The target is HypA, a hydrogenase nickel incorporation protein from Actinomycetota, and the binder was a 113-residue nanobody.

Target sequence (possibly a single domain): MHEAHTASDLVRTAGVVALDEGAERVVSLTVRVGSLSHIDPESLRHQIEWHAKGTVVEGARVEVETGPPFSVDEPDRHASEVVLVSVDVGS

Starting nanobody: QVQLVESGGGLVQPGRSLRLSCAASGYSSYYFLMAWYRQAPGKQRELVASIEVNGRTDYADSVKGRFTISRDNGKNTVYLQMNSLKPEDTAVYYCNVGLGDYWGQGTQVTVSS

The two are predicted to dock like this:
Amino acid sequence: MHEAHTASDLVRTAGVVALDEGAERVVSLTVRVGSLSHIDPESLRHQIEWHAKGTVVEGARVEVETGPPFSVDEPDRHASEVVLVSVDVGS
Amino acid sequence: QVQLVESGGGLVQPGRSLRLSCAASGYSSYYFLMAWYRQAPGKQRELVASIEVNGRTDYADSVKGRFTISRDNGKNTVYLQMNSLKPEDTAVYYCNVGLGDYWGQGTQVTVSS
Repeated sequence: MHEAHTASDLVRTAGVVALDEGAERVVSLTVRVGSLSHIDPESLRHQIEWHAKGTVVEGARVEVETGPPFSVDEPDRHASEVVLVSVDVGS
Repeated sequence: QVQLVESGGGLVQPGRSLRLSCAASGYSSYYFLMAWYRQAPGKQRELVASIEVNGRTDYADSVKGRFTISRDNGKNTVYLQMNSLKPEDTAVYYCNVGLGDYWGQGTQVTVSS
């Protein structure tokens, strides 16, 4: 459920990027899971693939990265988040 | 893979302006967050400004009202318009994309009378 809501938002955002740039589809997207987010990367990837059905994101390669470990000296401002890093588009 | 090409640095007098640009080369990739950082000698690298793909911006307090970040998504390029430059702005300015994954080599900005 937590991953499902996050995945839906990521797919919608990736789709908007593709449409705004005049592309026909999303070829791949890279997502970063913050080290404190409590999100399972494999579950998130599957949820993204599920929510992509019927959209311009369908069939896109989903790359999931893990954010840096927690550090008081160099805090990651996205540590508790899942963030869309990049979207590759195509025709 | 991804190469960042920075330009626009130089030596200027206080009160003058510079415009930095940074183009991300490669495939048709769009980065959600593009940012400028700076590092003065003997100091830690600090965030100057960031901009999301939807145009939402964030600025360090020290530059608010003087610097403006913008981007051209079609060119995969981020800009920093630096007005009313002060000696305290002297630093190497770095372009960053991919939430720290990719950094430019830096461009020197020197503000001196």

The site centered on the target's Val83 to Val89 strand, flanked by a helix carrying Thr13, Val17 and Glu21 and by a patch around Arg32, Glu65 and His78. The nanobody's CDR1 paired with the strand, CDR2 touched the helix, and CDR3 lay against the patch. Numbering runs sequentially along each chain, with no antibody scheme. All structures and outcomes here came from model predictions, not experiments.

## Mutant 1: V53L

The V53L variant, set against the running best (the starting design), was predicted to be an equivalent binder. Val53 in CDR2 had packed against the target's Val17, whereas the longer leucine only grazed it. New contacts elsewhere, including a salt bridge from binder Asp58 to target Arg77, brought no net benefit, and the edit was dropped.

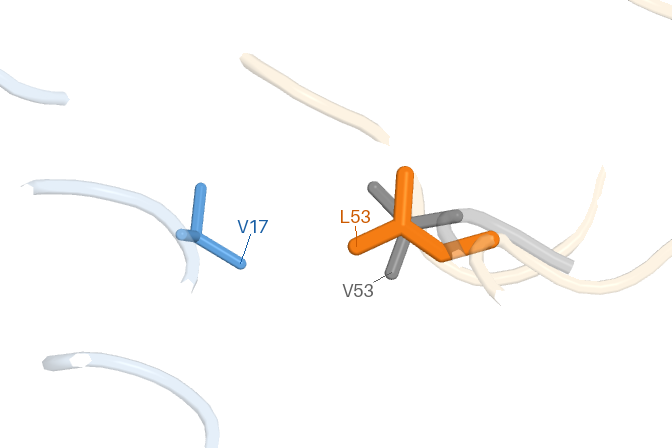
V53L beside target Val17, with the old side chain gray, the new one orange and target residues blue. Here and below, any dashes link polar atoms that lie close in one sampled model; the text goes by what most predictions agree on, which may be fewer bonds.

## Mutant 2: S28W/Y30R

The predicted binding outcome for S28W/Y30R, compared with the running best, was a loss. In CDR1, Ser28 and Tyr30 had made backbone hydrogen bonds to the target's Val89 and Val87, respectively, and the tyrosine had rested on target Val17, Glu21 and Val89. The mutant had no reliable pose, and the two edits could not be judged separately.

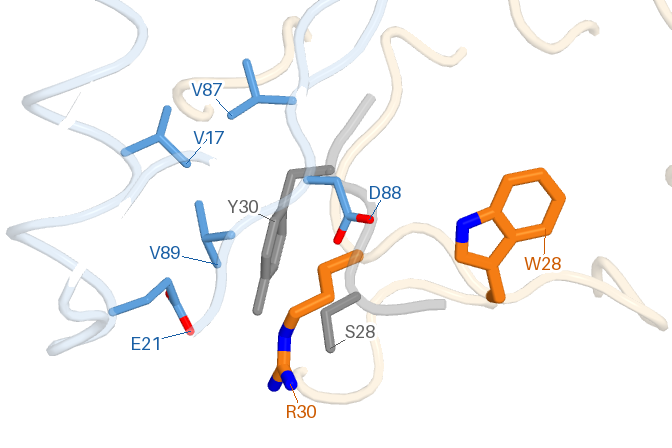
S28W/Y30R with target Val17, Glu21 and Val87 to Val89.

## Mutant 3: Y30A

Y30A left the nanobody a far weaker binder in the prediction, with no dependable placement. Alanine can still form backbone hydrogen bonds, so the likely cost was losing the ring that covered the target's Val17 and Val89.

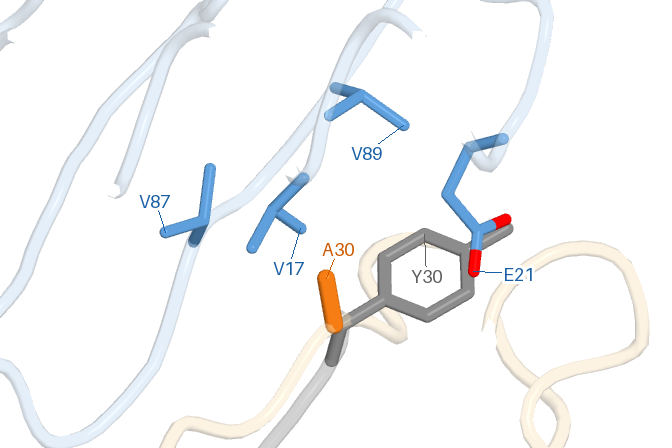
Y30A with target Val17, Glu21, Val87 and Val89.

## Mutant 4: G98D

The G98D variant was predicted to bind far more weakly than the running best. The backbone of Gly98 in CDR3 had hydrogen bonded to the target's Arg32. An acid near arginine sounds attractive, but no convincing pose emerged, perhaps because this spot had little room for a charged side chain.

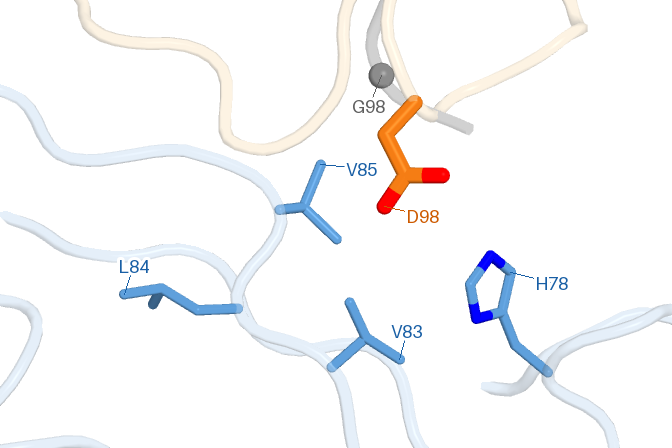
G98D overlaid on the earlier pose, with target His78 and Val83 to Val85.

## Mutant 5: F32M

For F32M, the computed outcome was a large gain, making it the running best. Phe32 in CDR1 had packed on the target's Thr13 and Leu84. Methionine instead contacted target Val17, Leu84 and Val85, keeping the backbone bond to Val85. Its flexible, nonpolar chain probably fitted between helix and strand better than a rigid ring. Binder Asn73 also gained a hydrogen bond to target Glu21, while binder Val53 lost touch with the helix.

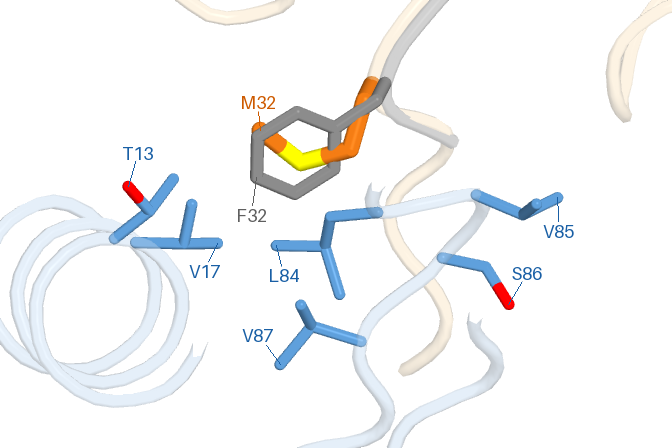
F32M among target Thr13, Val17, Leu84 and Val85.

## Mutant 6: S29I/M32F

S29I/M32F made the nanobody a much weaker predicted binder, without a trustworthy pose. Isoleucine could not replace the hydrogen bond from Ser29 in CDR1 to the target's Asp88, and the other edit undid the favorable methionine. Both plausibly contributed.

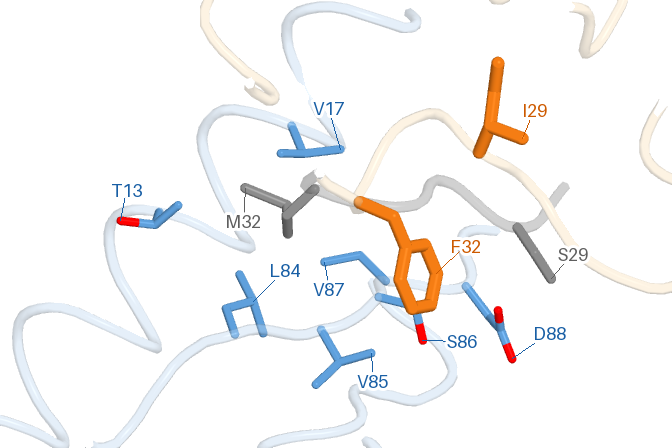
S29I/M32F overlaid on the earlier pose, with target Val17, Leu84, Val85 and Asp88.

## Mutant 7: Y30R/M32F

Set against the running best, Y30R/M32F was modelled as a far weaker binder. This amounted to the starting design plus Y30R, and it could not be placed with confidence. Arginine might have paired with the target's Glu21, but was presumably a poor substitute for a ring lying on valines.

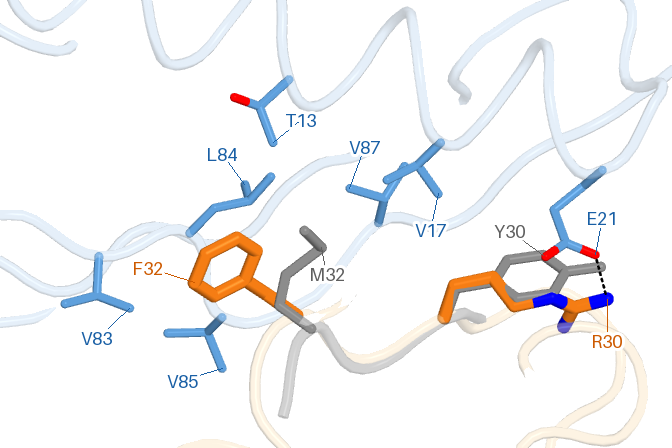
Y30R/M32F with target Val17, Glu21, Leu84 and Val87.

## Mutant 8: D101I

The expected binding outcome for D101I was a loss. Asp101 in CDR3 had formed a salt bridge with the target's Arg32, while sitting near the like-charged Glu65. Isoleucine merely packed against that arginine, and binder Gly98 lost its bond to it too. A new hydrogen bond from binder Tyr102 to target Glu65 apparently did not compensate in this background.

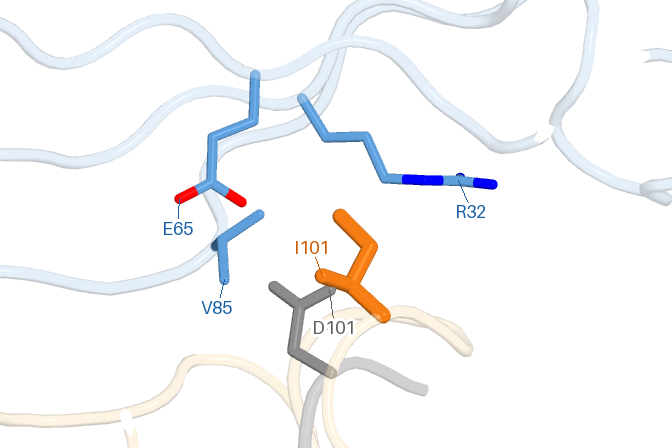
D101I with target Arg32, Glu65 and Val85.

## Mutant 9: Y31E/L99D

Y31E/L99D left the nanobody far weaker in predicted binding, and its pose was uncertain. Tyr31 in CDR1 had leaned on the target's Ser86, while Leu99 in CDR3 had packed on target Val83 and bonded through its backbone to target Arg32. Swapping both for acids likely sacrificed packing, though neither edit was tested alone.

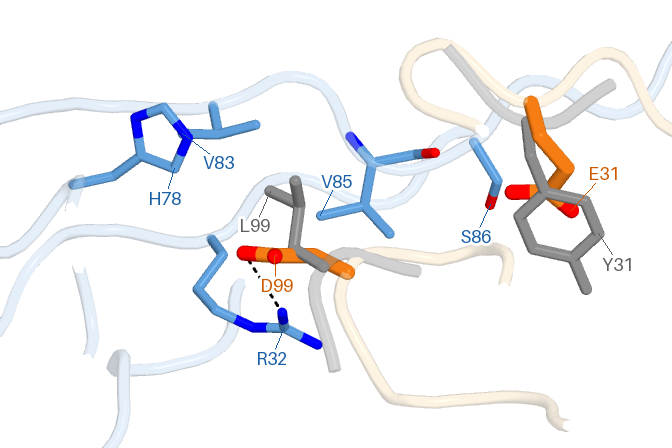
Y31E/L99D with target Arg32, His78, Val83 and Ser86.

## Mutant 10: M32D

The M32D variant was computed to be a far weaker binder than the running best, with no credible pose. It put a carboxylate where methionine had nestled among the target's Val17, Leu84 and Val85. Stripping water from a charge in such nonpolar surroundings was probably too costly.

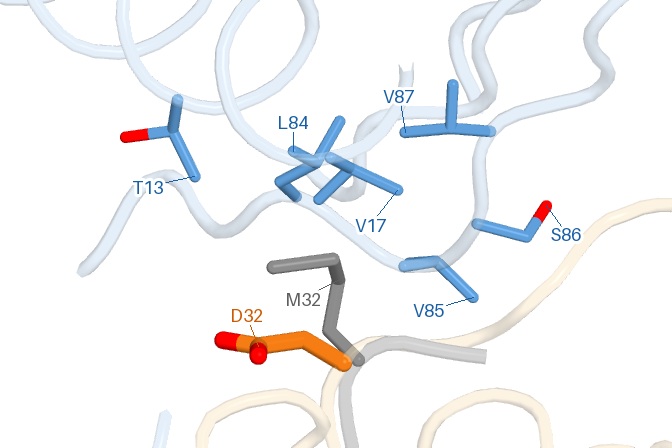
M32D overlaid on the earlier pose, with target Val17, Leu84 and Val85.

## Mutant 11: Y30Q/M32T

Relative to the running best, the predicted result for Y30Q/M32T was a loss. The pose shifted: binder Gln30 moved to the target's Asp88 and Val89, while binder Thr32 hydrogen bonded to the target's Val85 backbone without methionine's packing. Binder Tyr31 took over the helix contacts, and Ser28 left the strand. Polar contacts seemed a poor trade for the original nonpolar fit.

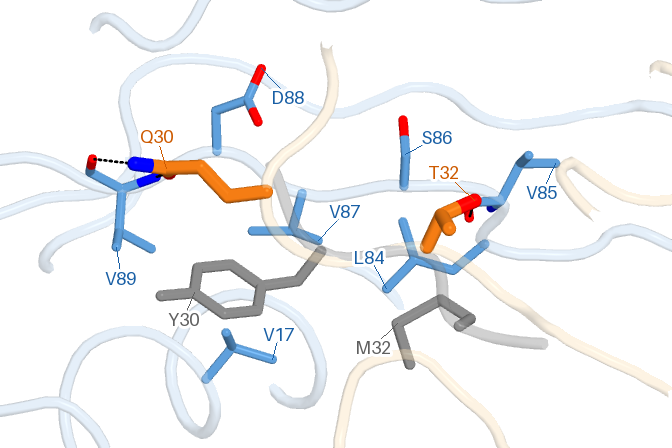
Y30Q/M32T with target Val17 and the Leu84 to Val89 stretch.

## Mutant 12: S29N

S29N made the nanobody a weaker binder in the model. Asparagine kept serine's hydrogen bond to the target's Asp88, but neighboring binder Ser28 lost both its backbone bond and its packing with target Val89. The cost may have come from loosening that end of the strand pairing.

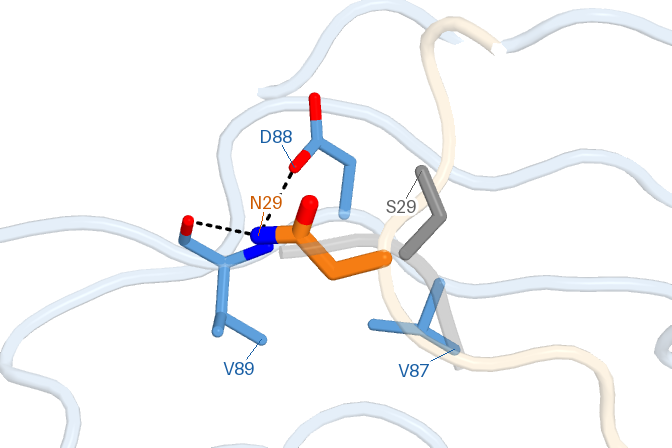
S29N with target Val87, Asp88 and Val89.

## Mutant 13: S29L/Y30R

The S29L/Y30R variant was expected to bind much more weakly than the running best. Leucine offered no hydrogen bond to the target's Asp88, and arginine again displaced the tyrosine ring. Even with binder Met32 present, no reliable pose was found.

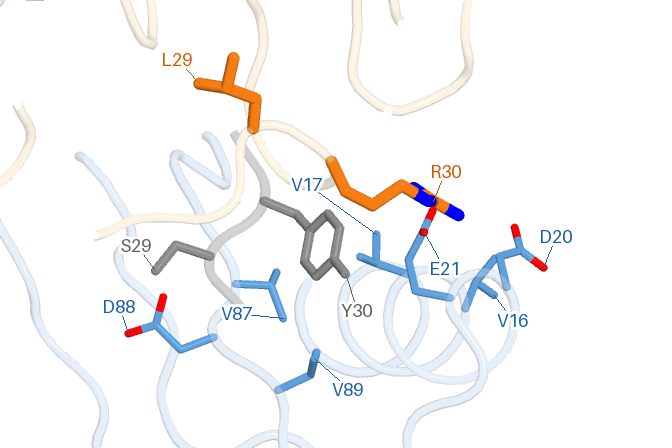
S29L/Y30R overlaid on the earlier pose, with target Val17, Glu21, Asp88 and Val89.

## Mutant 14: S29D/Y30I

The predicted outcome for S29D/Y30I was a wash, so the running best stood. Binder Ile30 reproduced tyrosine's contacts, suggesting that nonpolar bulk mattered more than aromaticity. Binder Asp29 sat near the like-charged target Asp88 but hydrogen bonded to target Ser86. Binder Ser28 swapped target Val89 for a bond to Asp88, and added packing by binder Tyr31 and Val53 may have evened things out.

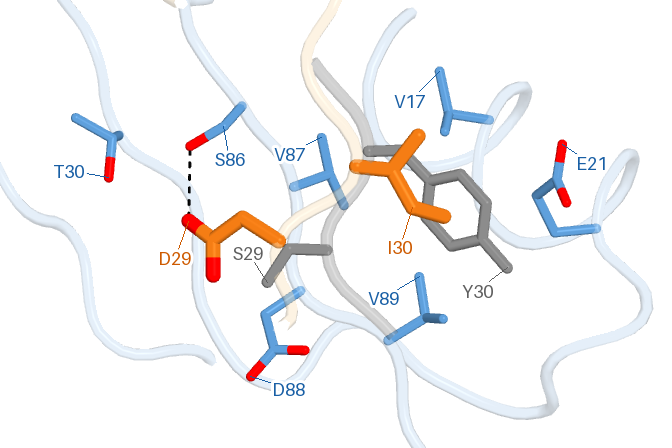
S29D/Y30I with target Val17, Glu21, Ser86, Asp88 and Val89.

## Mutant 15: S28K/S29R

S28K/S29R left the nanobody a stronger predicted binder and became the running best. Lys28 preserved serine's contacts with the target's Val89. Arg29 replaced a simple hydrogen bond with a salt bridge to target Asp88 and packed along it and Ser86. That charge pairing was a plausible reason, but the edits came together, and binder Asp58 also gained a salt bridge to target Arg77.

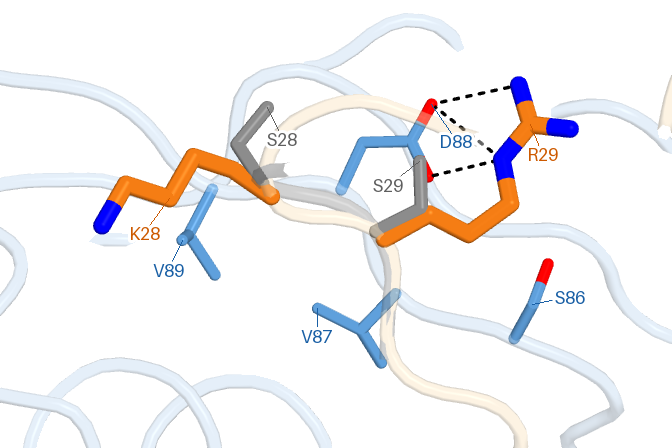
S28K/S29R along target Ser86 to Val89.

## Mutant 16: D58N/L99P

The D58N/L99P variant was modelled as equivalent to the running best and was not kept. Asn58 in CDR2 gave up the salt bridge to the target's Arg77. Pro99 still packed on target His78 and Val83, but both it and binder Gly98 lost their backbone bonds to target Arg32. New contacts from binder Asp101 and Tyr102 to target Pro68 and Glu65, respectively, may have offset this.

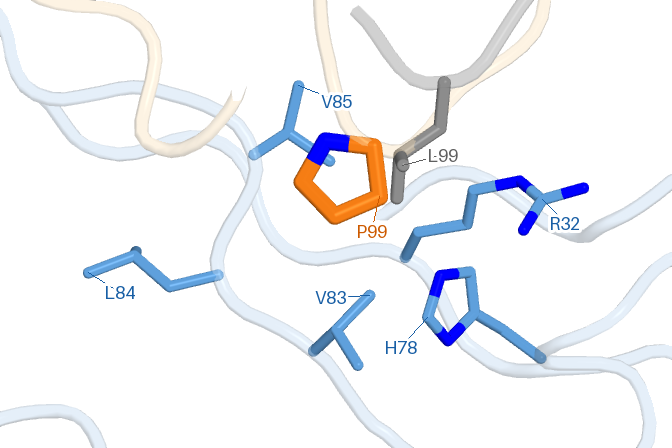
L99P with target Arg32, His78 and Val83.

## Mutant 17: V53L/D101I

For V53L/D101I, the computed outcome was a gain, and it became the running best. Binder Leu53 reached the target's Val17, which Val53 no longer touched steadily. Binder Ile101 traded the salt bridge for packing on target Arg32 and removed the repulsion with target Glu65, which binder Tyr102 now engaged. Framework Gln44 bonded to the target's Asp73 backbone, while the binder's Asp58 salt bridge disappeared. Neither edit had helped alone on earlier designs, so the benefit seemed to depend on their combination or the altered CDR1.

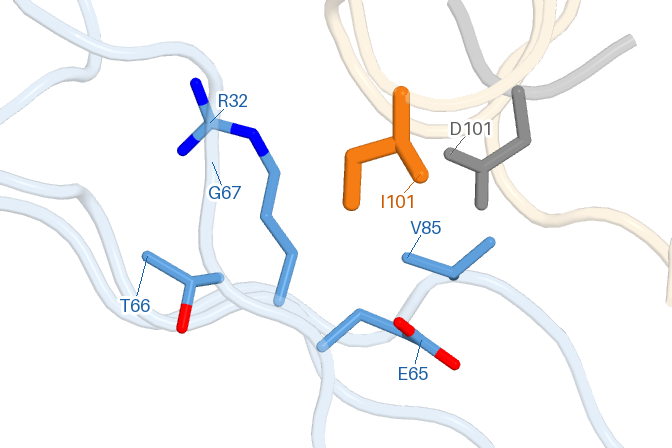
D101I with target Arg32, Glu65 and Val85.

## Mutant 18: M32F/G98S

M32F/G98S left the nanobody a far weaker predicted binder. Binder Phe32 kept the backbone bond to the target's Val85 but none of methionine's packing, while binder Ser98 added contacts with that valine. The pose shifted, and framework Gln44 and Arg45 lost their bonds to target Asp73 and Glu74. The reversion was a likely contributor, leaving serine's own effect unclear.

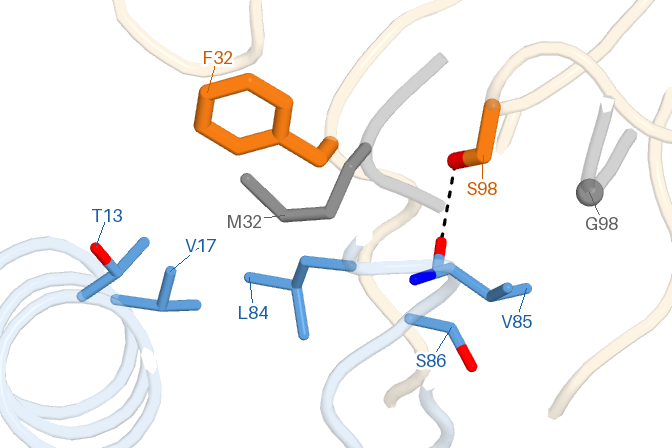
M32F/G98S with target Thr13, Val17, Leu84 and Val85.

## Mutant 19: Y30F

The Y30F variant was predicted to bind about as well as the running best and was not adopted. Phenylalanine retained the packing on the target's Val17, Glu21 and Val89 and the backbone bond to Val87, so the hydroxyl appeared dispensable. Binder Tyr102 stopped packing on target Glu65, at no evident cost.

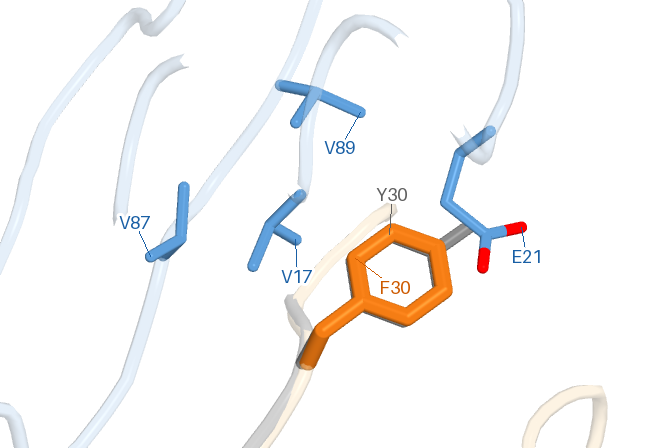
Y30F with target Val17, Glu21, Val87 and Val89.

## What the target wants

The overall best was mutant 17, carrying S28K/S29R/F32M/V53L/D101I. It had a confidently modelled interface and was predicted to bind far better than the start.

Final nanobody: QVQLVESGGGLVQPGRSLRLSCAASGYKRYYMLMAWYRQAPGKQRELVASIELNGRTDYADSVKGRFTISRDNGKNTVYLQMNSLKPEDTAVYYCNVGLGIYWGQGTQVTVSS

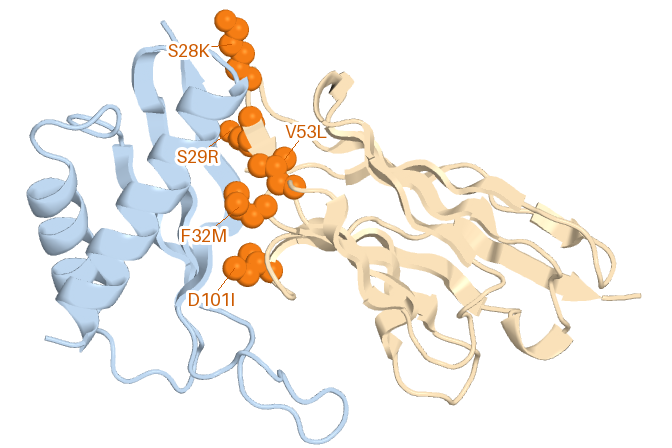
The final complex, with the target pale blue, the binder pale orange and side chains changed from the start as orange spheres.

The predictions favored a CDR1 whose residues 28, 30 and 32 paired through the backbone with the target's Val89, Val87 and Val85. Methionine at binder position 32 was the clearest single improvement. Binder position 30 wanted nonpolar bulk: tyrosine, phenylalanine or, in one double mutant, isoleucine. Lys28 with Arg29 suited the end of the strand near target Asp88.

In CDR3, the predictions favored keeping Gly98 and a nonpolar residue at 99 against the target's His78 and Val83. Binder Leu53 and Ile101 helped only as a pair on the improved CDR1.

The choices to avoid, by these predictions, were aspartate at binder positions 32 or 98, phenylalanine at 32, alanine or arginine at 30, and asparagine at 29. Nonpolar residues at 29, polar ones at both 30 and 32, and acids at both 31 and 99 also fared poorly, though only in double mutants.